Client: The target is a MucR family transcriptional regulator from Sphingomonadaceae.

Target sequence: MDNQQSDDTLITLTADIVAAHVSNNSVAVNDLPQLIQNVHGALSGLSGAVAVPEAKPEPRVSIRSSIKPDYIVCLEDGKKLKMLKRHLMTHYQMTPDQYRQKWGLSPDYPMVAPNYAEQRRTLAKSIGLGTKRRKTRGK

Starting minibinder: SNLSPAERAQIARQLMVARMALVGMLERMIRRAANAGDDADARRLTRIKYYIIRKYNRLIRYFMQ

A model of the two together, with the target as the first chain:
Amino acid sequence: MDNQQSDDTLITLTADIVAAHVSNNSVAVNDLPQLIQNVHGALSGLSGAVAVPEAKPEPRVSIRSSIKPDYIVCLEDGKKLKMLKRHLMTHYQMTPDQYRQKWGLSPDYPMVAPNYAEQRRTLAKSIGLGTKRRKTRGK
Amino acid sequence: SNLSPAERAQIARQLMVARMALVGMLERMIRRAANAGDDADARRLTRIKYYIIRKYNRLIRYFMQ
Repeated sequence: MDNQQSDDTLITLTADIVAAHVSNNSVAVNDLPQLIQNVHGALSGLSGAVAVPEAKPEPRVSIRSSIKPDYIVCLEDGKKLKMLKRHLMTHYQMTPDQYRQKWGLSPDYPMVAPNYAEQRRTLAKSIGLGTKRRKTRGK
Repeated sequence: SNLSPAERAQIARQLMVARMALVGMLERMIRRAANAGDDADARRLTRIKYYIIRKYNRLIRYFMQ
């Protein structure tokens, strides 16, 4: 019984519970991704109480909580940092892309705390090109 | 229990959206495994993805009928 078996069971149970729930209840379409995350997270917590930690580590904080205005929390070790990229390269020999892939993060997940990035972007903001055009979706 | 045609259609729609969300999650996990060189894990996750698709498709068909 290895990490693959435990993951298979959790994902399958999550799918079964979600299917049963939406078959009996009205759920807003926009709420379904969160429902899935909540069920999977709850089942993961039960599994963690029974088995030794599997090889796939869980983040020390939630992904949403890892980004604060003045710092980013490294999901590997819980350290608060202004610049995550250097930390990953120095301590884990890990590129930002590898980190995002490992933790299931979006390609846009920041490597620099928002306020620190804002300071660096001060000049670029005045010309409106500090970000990719695709990032400005509201236009 | 008796469901109206509108209620059945709503359940089918919810199942379609849930299927999309689950498949998206699995596809990201599969890409992560493949990018890490863990081809065995990528193949196992792919089998789970198709199991979930088949299960949800069966439920969707049931409620749309």

Consultant: Every structure and outcome here is a computed prediction, with no binding measurements behind it.

Client: What does the binder substitution N35L do?

Consultant: The modelled interaction is essentially unchanged. Neither asparagine nor leucine at this helix 1 position keeps a contact with the target, so the added hydrophobic surface has nothing to cover. The start remains the running best.

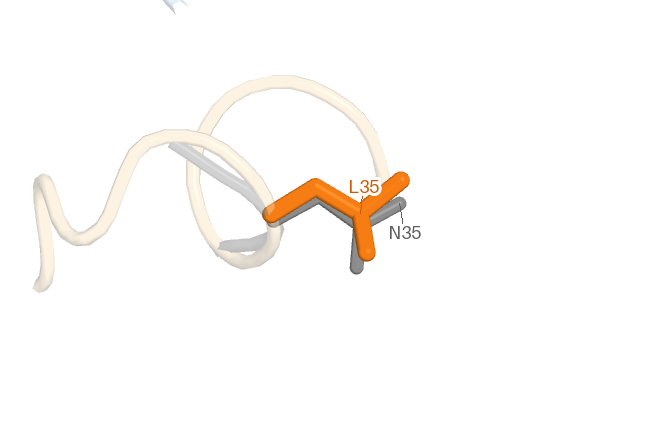
N35L, with no target residue near enough to draw; close-ups show old side chains in gray, new ones in orange and target residues in blue. These views use one predicted model apiece and draw its polar contacts as dashes; the text goes by what most predictions agree on, which may be fewer bonds.

Client: And L59P, in helix 2?

Consultant: The calculation disfavors it. The binder's L59 only grazes target A19, yet with proline the binder cannot be placed reliably. Proline lacks a backbone amide hydrogen, so it probably disturbs the helix itself.

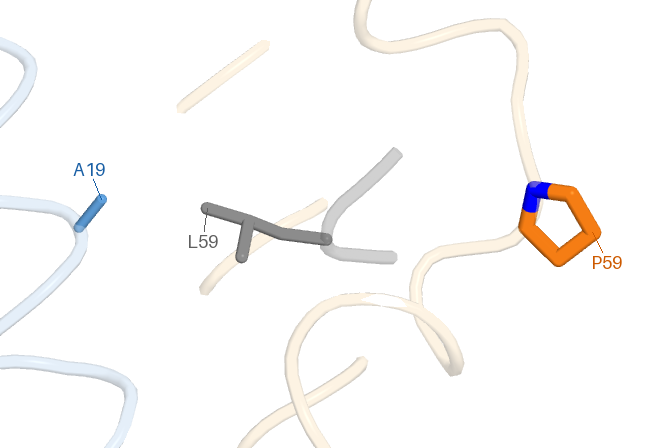
L59P overlaid on the earlier pose, beside target A19.

Client: How does L26I fare?

Consultant: It ties in silico. Both isomers rest against target I11 from helix 1, although the binder shifts position. Either shape seems to serve, and leucine stays.

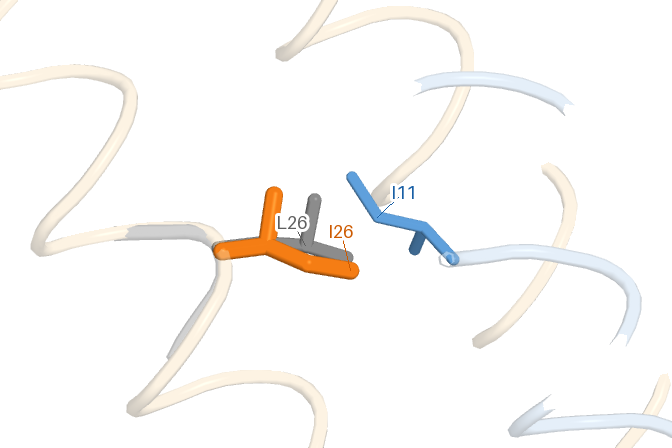
L26I next to target I11.

Client: What about R44S with L59Y?

Consultant: That is a predicted loss, with no dependable binding mode. Binder R44 lies against target Q4 and forms a salt bridge with target D8, which serine cannot replace. Tyrosine might also crowd target A19, so either substitution could be responsible.

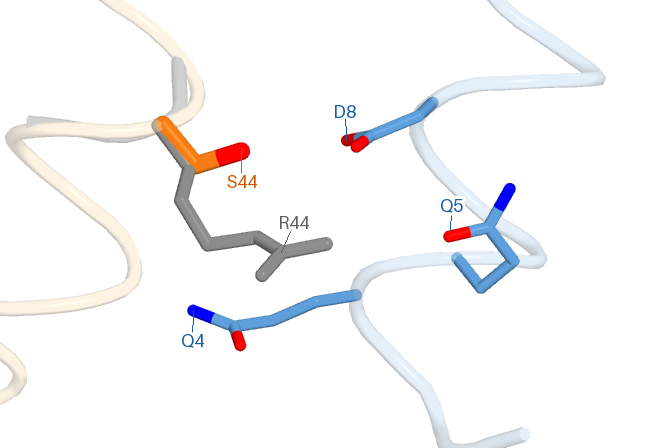
R44S overlaid on the earlier pose, with target Q4, Q5 and D8.

Client: And F63V, near the end of helix 2?

Consultant: This design underperforms in silico. The phenylalanine ring covers target S23, whereas with valine the binder's placement becomes uncertain. A short, branched side chain probably cannot reach as far.

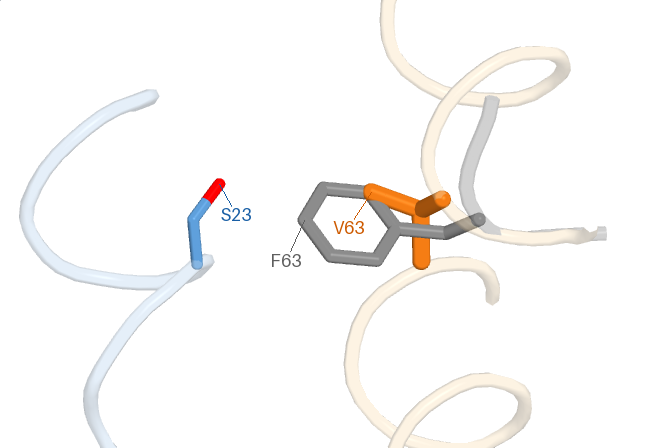
F63V overlaid on the earlier pose, beside target S23.

Client: What happens with A18Y and R44Q together?

Consultant: The modelled interaction gets weaker, and no clear pose emerges. Binder A18 sits just within reach of target V18, L32 and I36, where tyrosine may not fit. Glutamine also gives up the charge that pairs with target D8. The two effects cannot be separated.

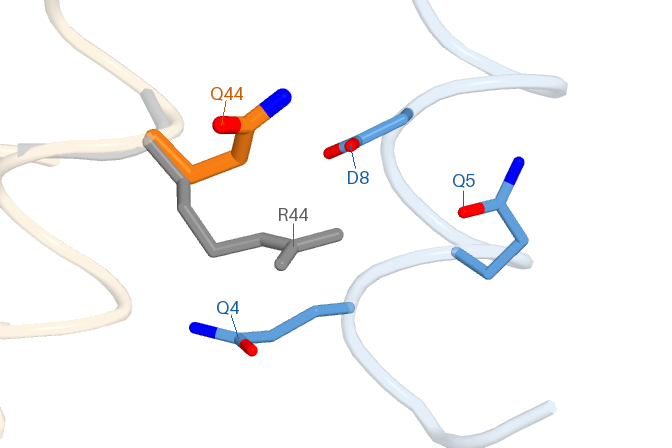
R44Q overlaid on the earlier pose, with target Q4, Q5 and D8.

Client: How about R32E with N35E?

Consultant: There is no predicted gain or loss, so the start is still the running best. Neither helix 1 position holds a lasting target contact beforehand, which may explain the tolerance. The variant's pose is too uncertain to say what the glutamates touch.

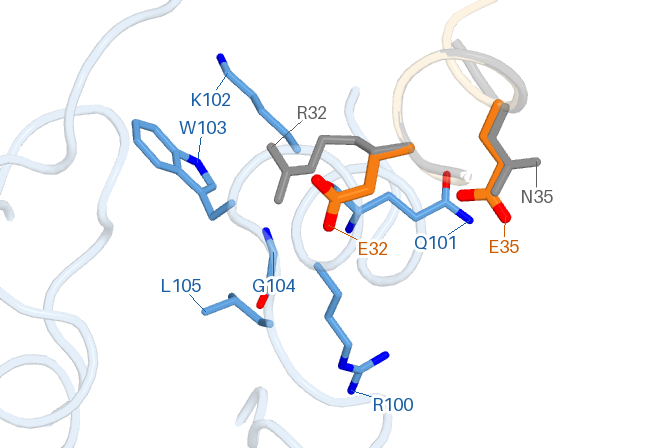
R32E and N35E overlaid on the earlier pose, with target residues R100 through L105.

Client: What does D41K do?

Consultant: It is favored by the calculation and becomes the running best. In helix 2, aspartate hydrogen-bonds to target Q4, while lysine merely brushes it, so the contacts don't explain the gain. Plausibly, a positive charge suits the neighborhood of the target's acidic D7 and D8.

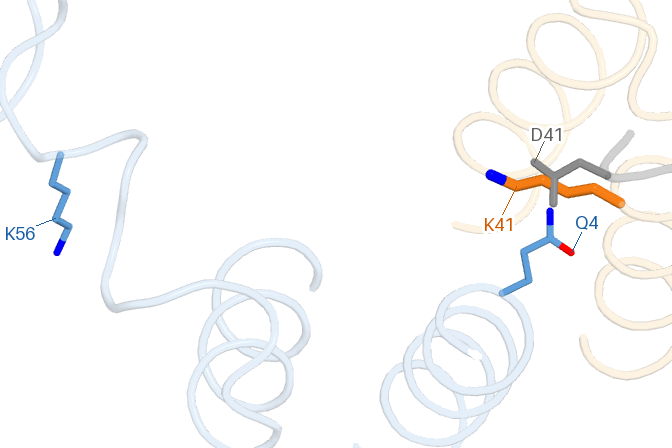
D41K with target Q4 and K56.

Client: With K41 in place, what about Q14E?

Consultant: It brings a predicted loss. From helix 1, binder Q14 hydrogen-bonds to the backbone of target V22, N25 and V27, and also nestles against target S26 and L32. Glutamate keeps only a packing contact with V27, and binder R44 loses a hydrogen bond to target Q4. This target loop likely needs the amide's hydrogen-bond donor, which a carboxylate lacks.

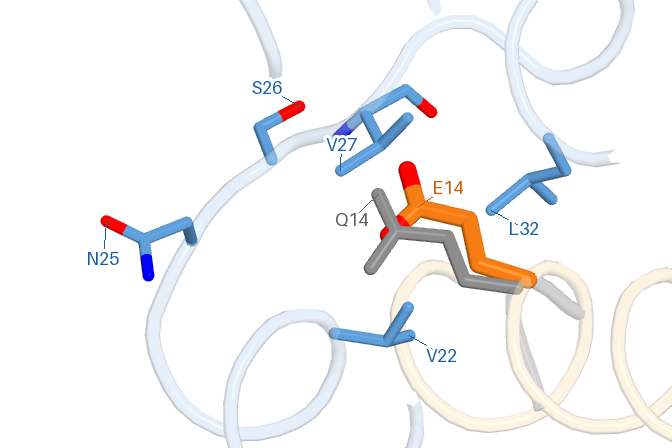
Q14E among target V22, N25, S26, V27 and L32.

Client: And A21L, also in helix 1?

Consultant: The modelled interaction gets much stronger, making this the running best. Alanine hardly reaches target I36, whereas leucine settles against target L32, P33 and I36. Burying that hydrophobic patch is the likely reason. Elsewhere, binder Y51 gains contact with target D16.

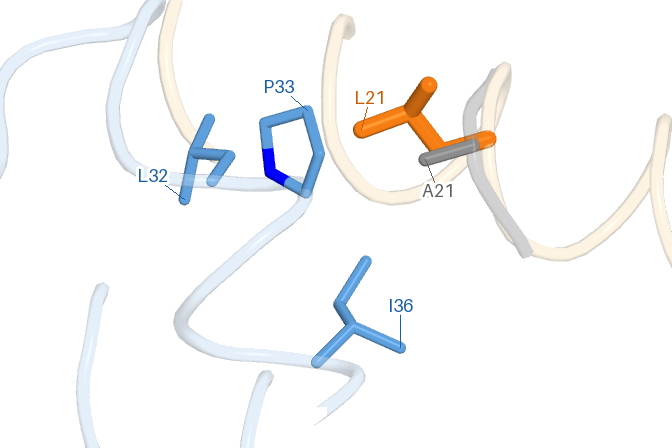
A21L with target L32, P33 and I36.

Client: What if that leucine then changes, as L21I?

Consultant: The calculation has no real preference, so leucine stays. Isoleucine meets the same target residues, L32, P33 and I36, suggesting that coverage matters more than where the side chain branches.

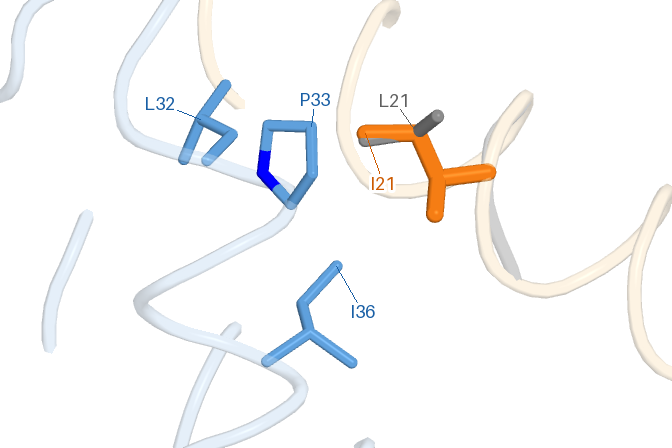
L21I with target L32, P33 and I36.

Client: How do L15V and Y56A fare together?

Consultant: They are strongly disfavored, and the binder no longer has a reliable placement. Binder L15 contacts target A19 and V22, while binder Y56 lies over target A15 and A19 and hydrogen-bonds to their backbone. Those small alanines probably need large partners to cover them. Both substitutions remove bulk, so neither can be blamed alone.

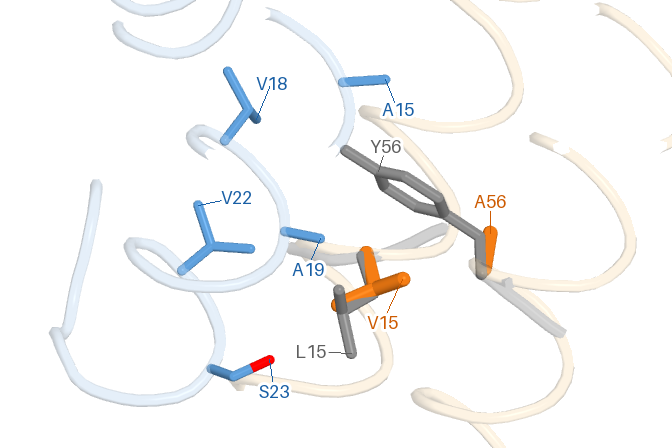
Y56A and L15V overlaid on the earlier pose, with target A15, V18, A19, V22 and S23.

Client: What about the binder substitutions I11R and I48A?

Consultant: This design outperforms the running best in silico and replaces it. In helix 1, isoleucine touches only target S23, while arginine lies along target V22 and S23 and hydrogen-bonds to the S23 backbone. In helix 2, alanine largely withdraws from target D8.

Binder Q14 also trades its bonds to target V22 and N25 for one to S26, and binder M25 and M29 pick up target I11 and D7, respectively. Arginine's reach may help, as may removing a greasy group beside an acid, but the gain belongs to the pair.

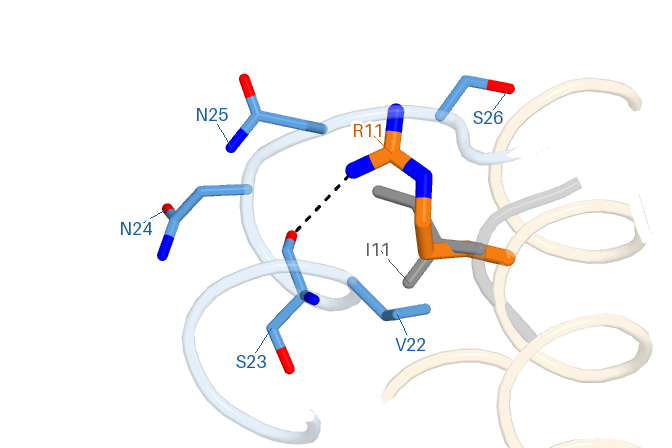
Binder I11R with target V22, S23, N24, N25 and S26.

Client: And L15F with L22I?

Consultant: The prediction stays level, and neither is kept. Phenylalanine extends binder position 15 from target V22 to A19 and S23. Isoleucine retains target A15 and I36 and adds target I11, while binder R11 rearranges toward target S26. More contacts need not mean stronger predicted binding.

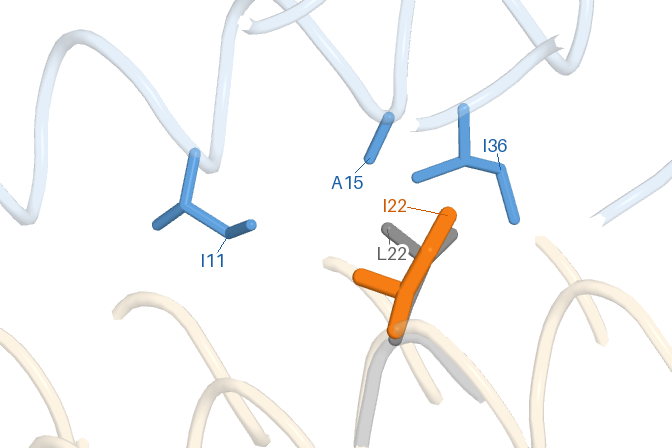
L22I with target I11, A15 and I36.

Client: What does L21V do?

Consultant: It performs about equally in silico, so leucine remains. Valine lets go of target L32 but holds P33 and I36, apparently covering enough of the patch that alanine scarcely reaches.

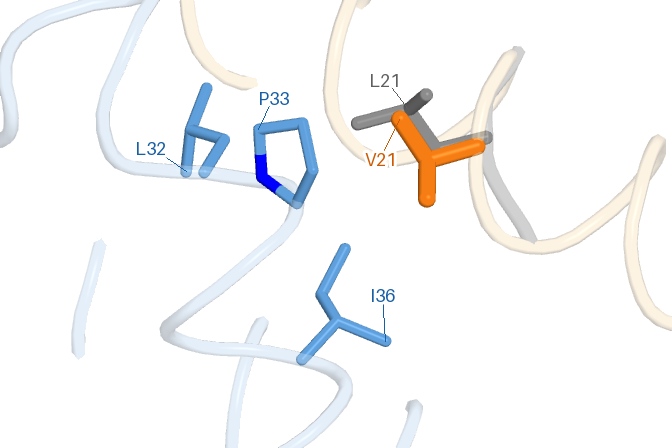
L21V with target L32, P33 and I36.

Client: How about R11P?

Consultant: The modelled interaction weakens. Proline only skims target V22 and S23 and loses arginine's hydrogen bond to the S23 backbone. Binder Q14 also loses its bond to target S26. Proline may strain helix 1 too, and some new packing nearby does not compensate.

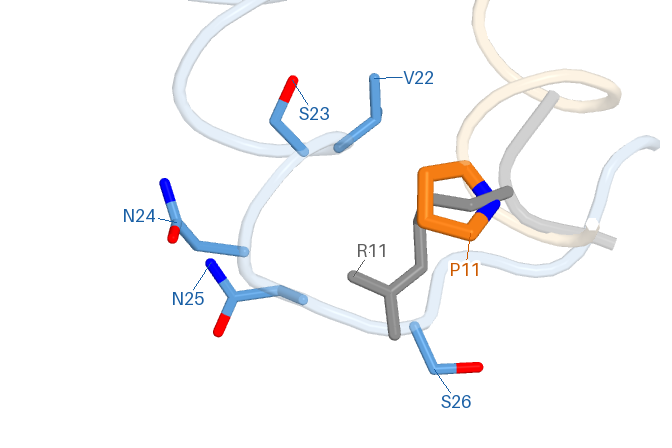
R11P with target V22, S23, N24, N25 and S26.

Client: And L45G, in helix 2?

Consultant: The calculation is indifferent, and leucine is retained. It leans on target D7 and D8, while glycine hardly meets D8, which binder M29 now contacts. A hydrophobic side chain against these acids probably contributes little.

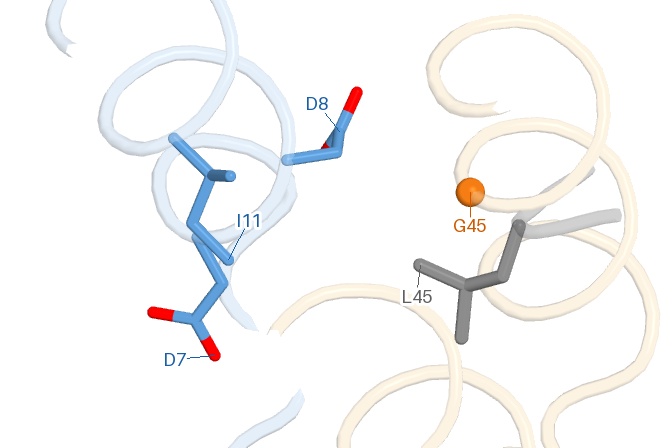
L45G with target D7, D8 and I11.

Client: What happens with L15N and F63I?

Consultant: The predicted loss is large. Binder L15 and F63 press against target V22 and S23, respectively, and their replacements make only glancing contact. Binder R11 also slips off target V22, and binder Q14 switches hydrogen-bond partners. Lost nonpolar cover is a plausible cause, consistent with F63V, though each substitution's share is unknown.

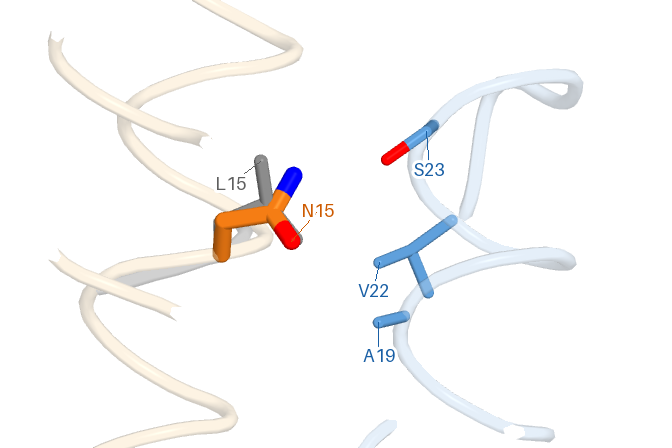
L15N with target A19, V22 and S23.

Client: And M25T with M29K, in helix 1?

Consultant: The modelled interaction holds about steady, and the pair is not carried forward. Threonine gives up methionine's contact with target I11, while position 29 moves from target D7 to that same isoleucine. Lysine's long carbon chain may be filling in. Binder R11 also loses its packing against target V22.

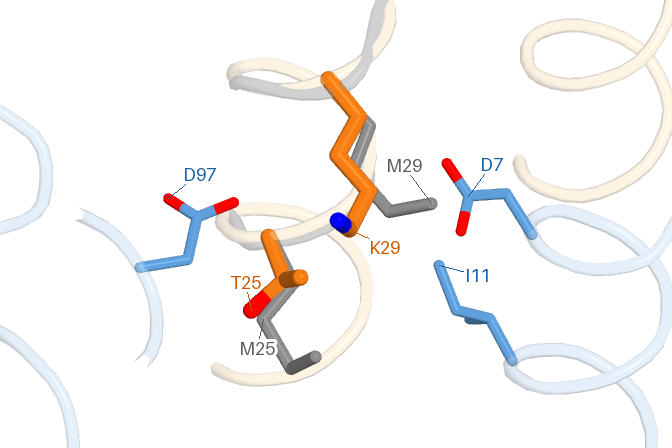
M29K and M25T with target D7, I11 and D97.

Client: Which design comes out best overall?

Consultant: The one carrying I11R, A21L, D41K and I48A. It far outperforms the start in silico, and its interface is predicted with confidence.

Its sequence: SNLSPAERAQRARQLMVARMLLVGMLERMIRRAANAGDDAKARRLTRAKYYIIRKYNRLIRYFMQ

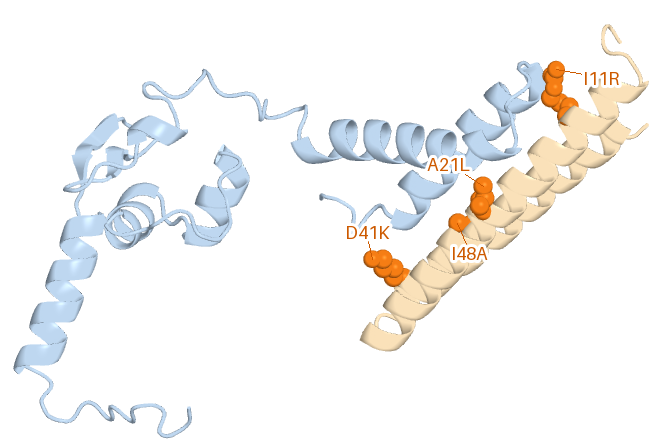
The whole final complex, with the target pale blue, the binder pale orange and side chains that differ from the start as orange spheres.

Client: So what does this target want from a binder?

Consultant: The predictions favor a hydrophobic side chain larger than alanine at binder position 21, facing target L32, P33 and I36. Leucine, isoleucine and valine all serve. They also favor bulky residues at binder positions 15, 56 and 63, covering target A15, A19, V22 and S23, although only position 63 is changed alone.

Around target S23 to V27, they favor hydrogen-bond donors: binder Q14, and R11, which arrives together with A48. Positive charges suit the target's acids, with binder K41, R44 and K55 forming salt bridges to target D7, D8 and D16, respectively, in the final model.

The predictions argue against proline in either helix, an acid at binder position 14 or 41, and trimming the large side chains that cover the target's helix.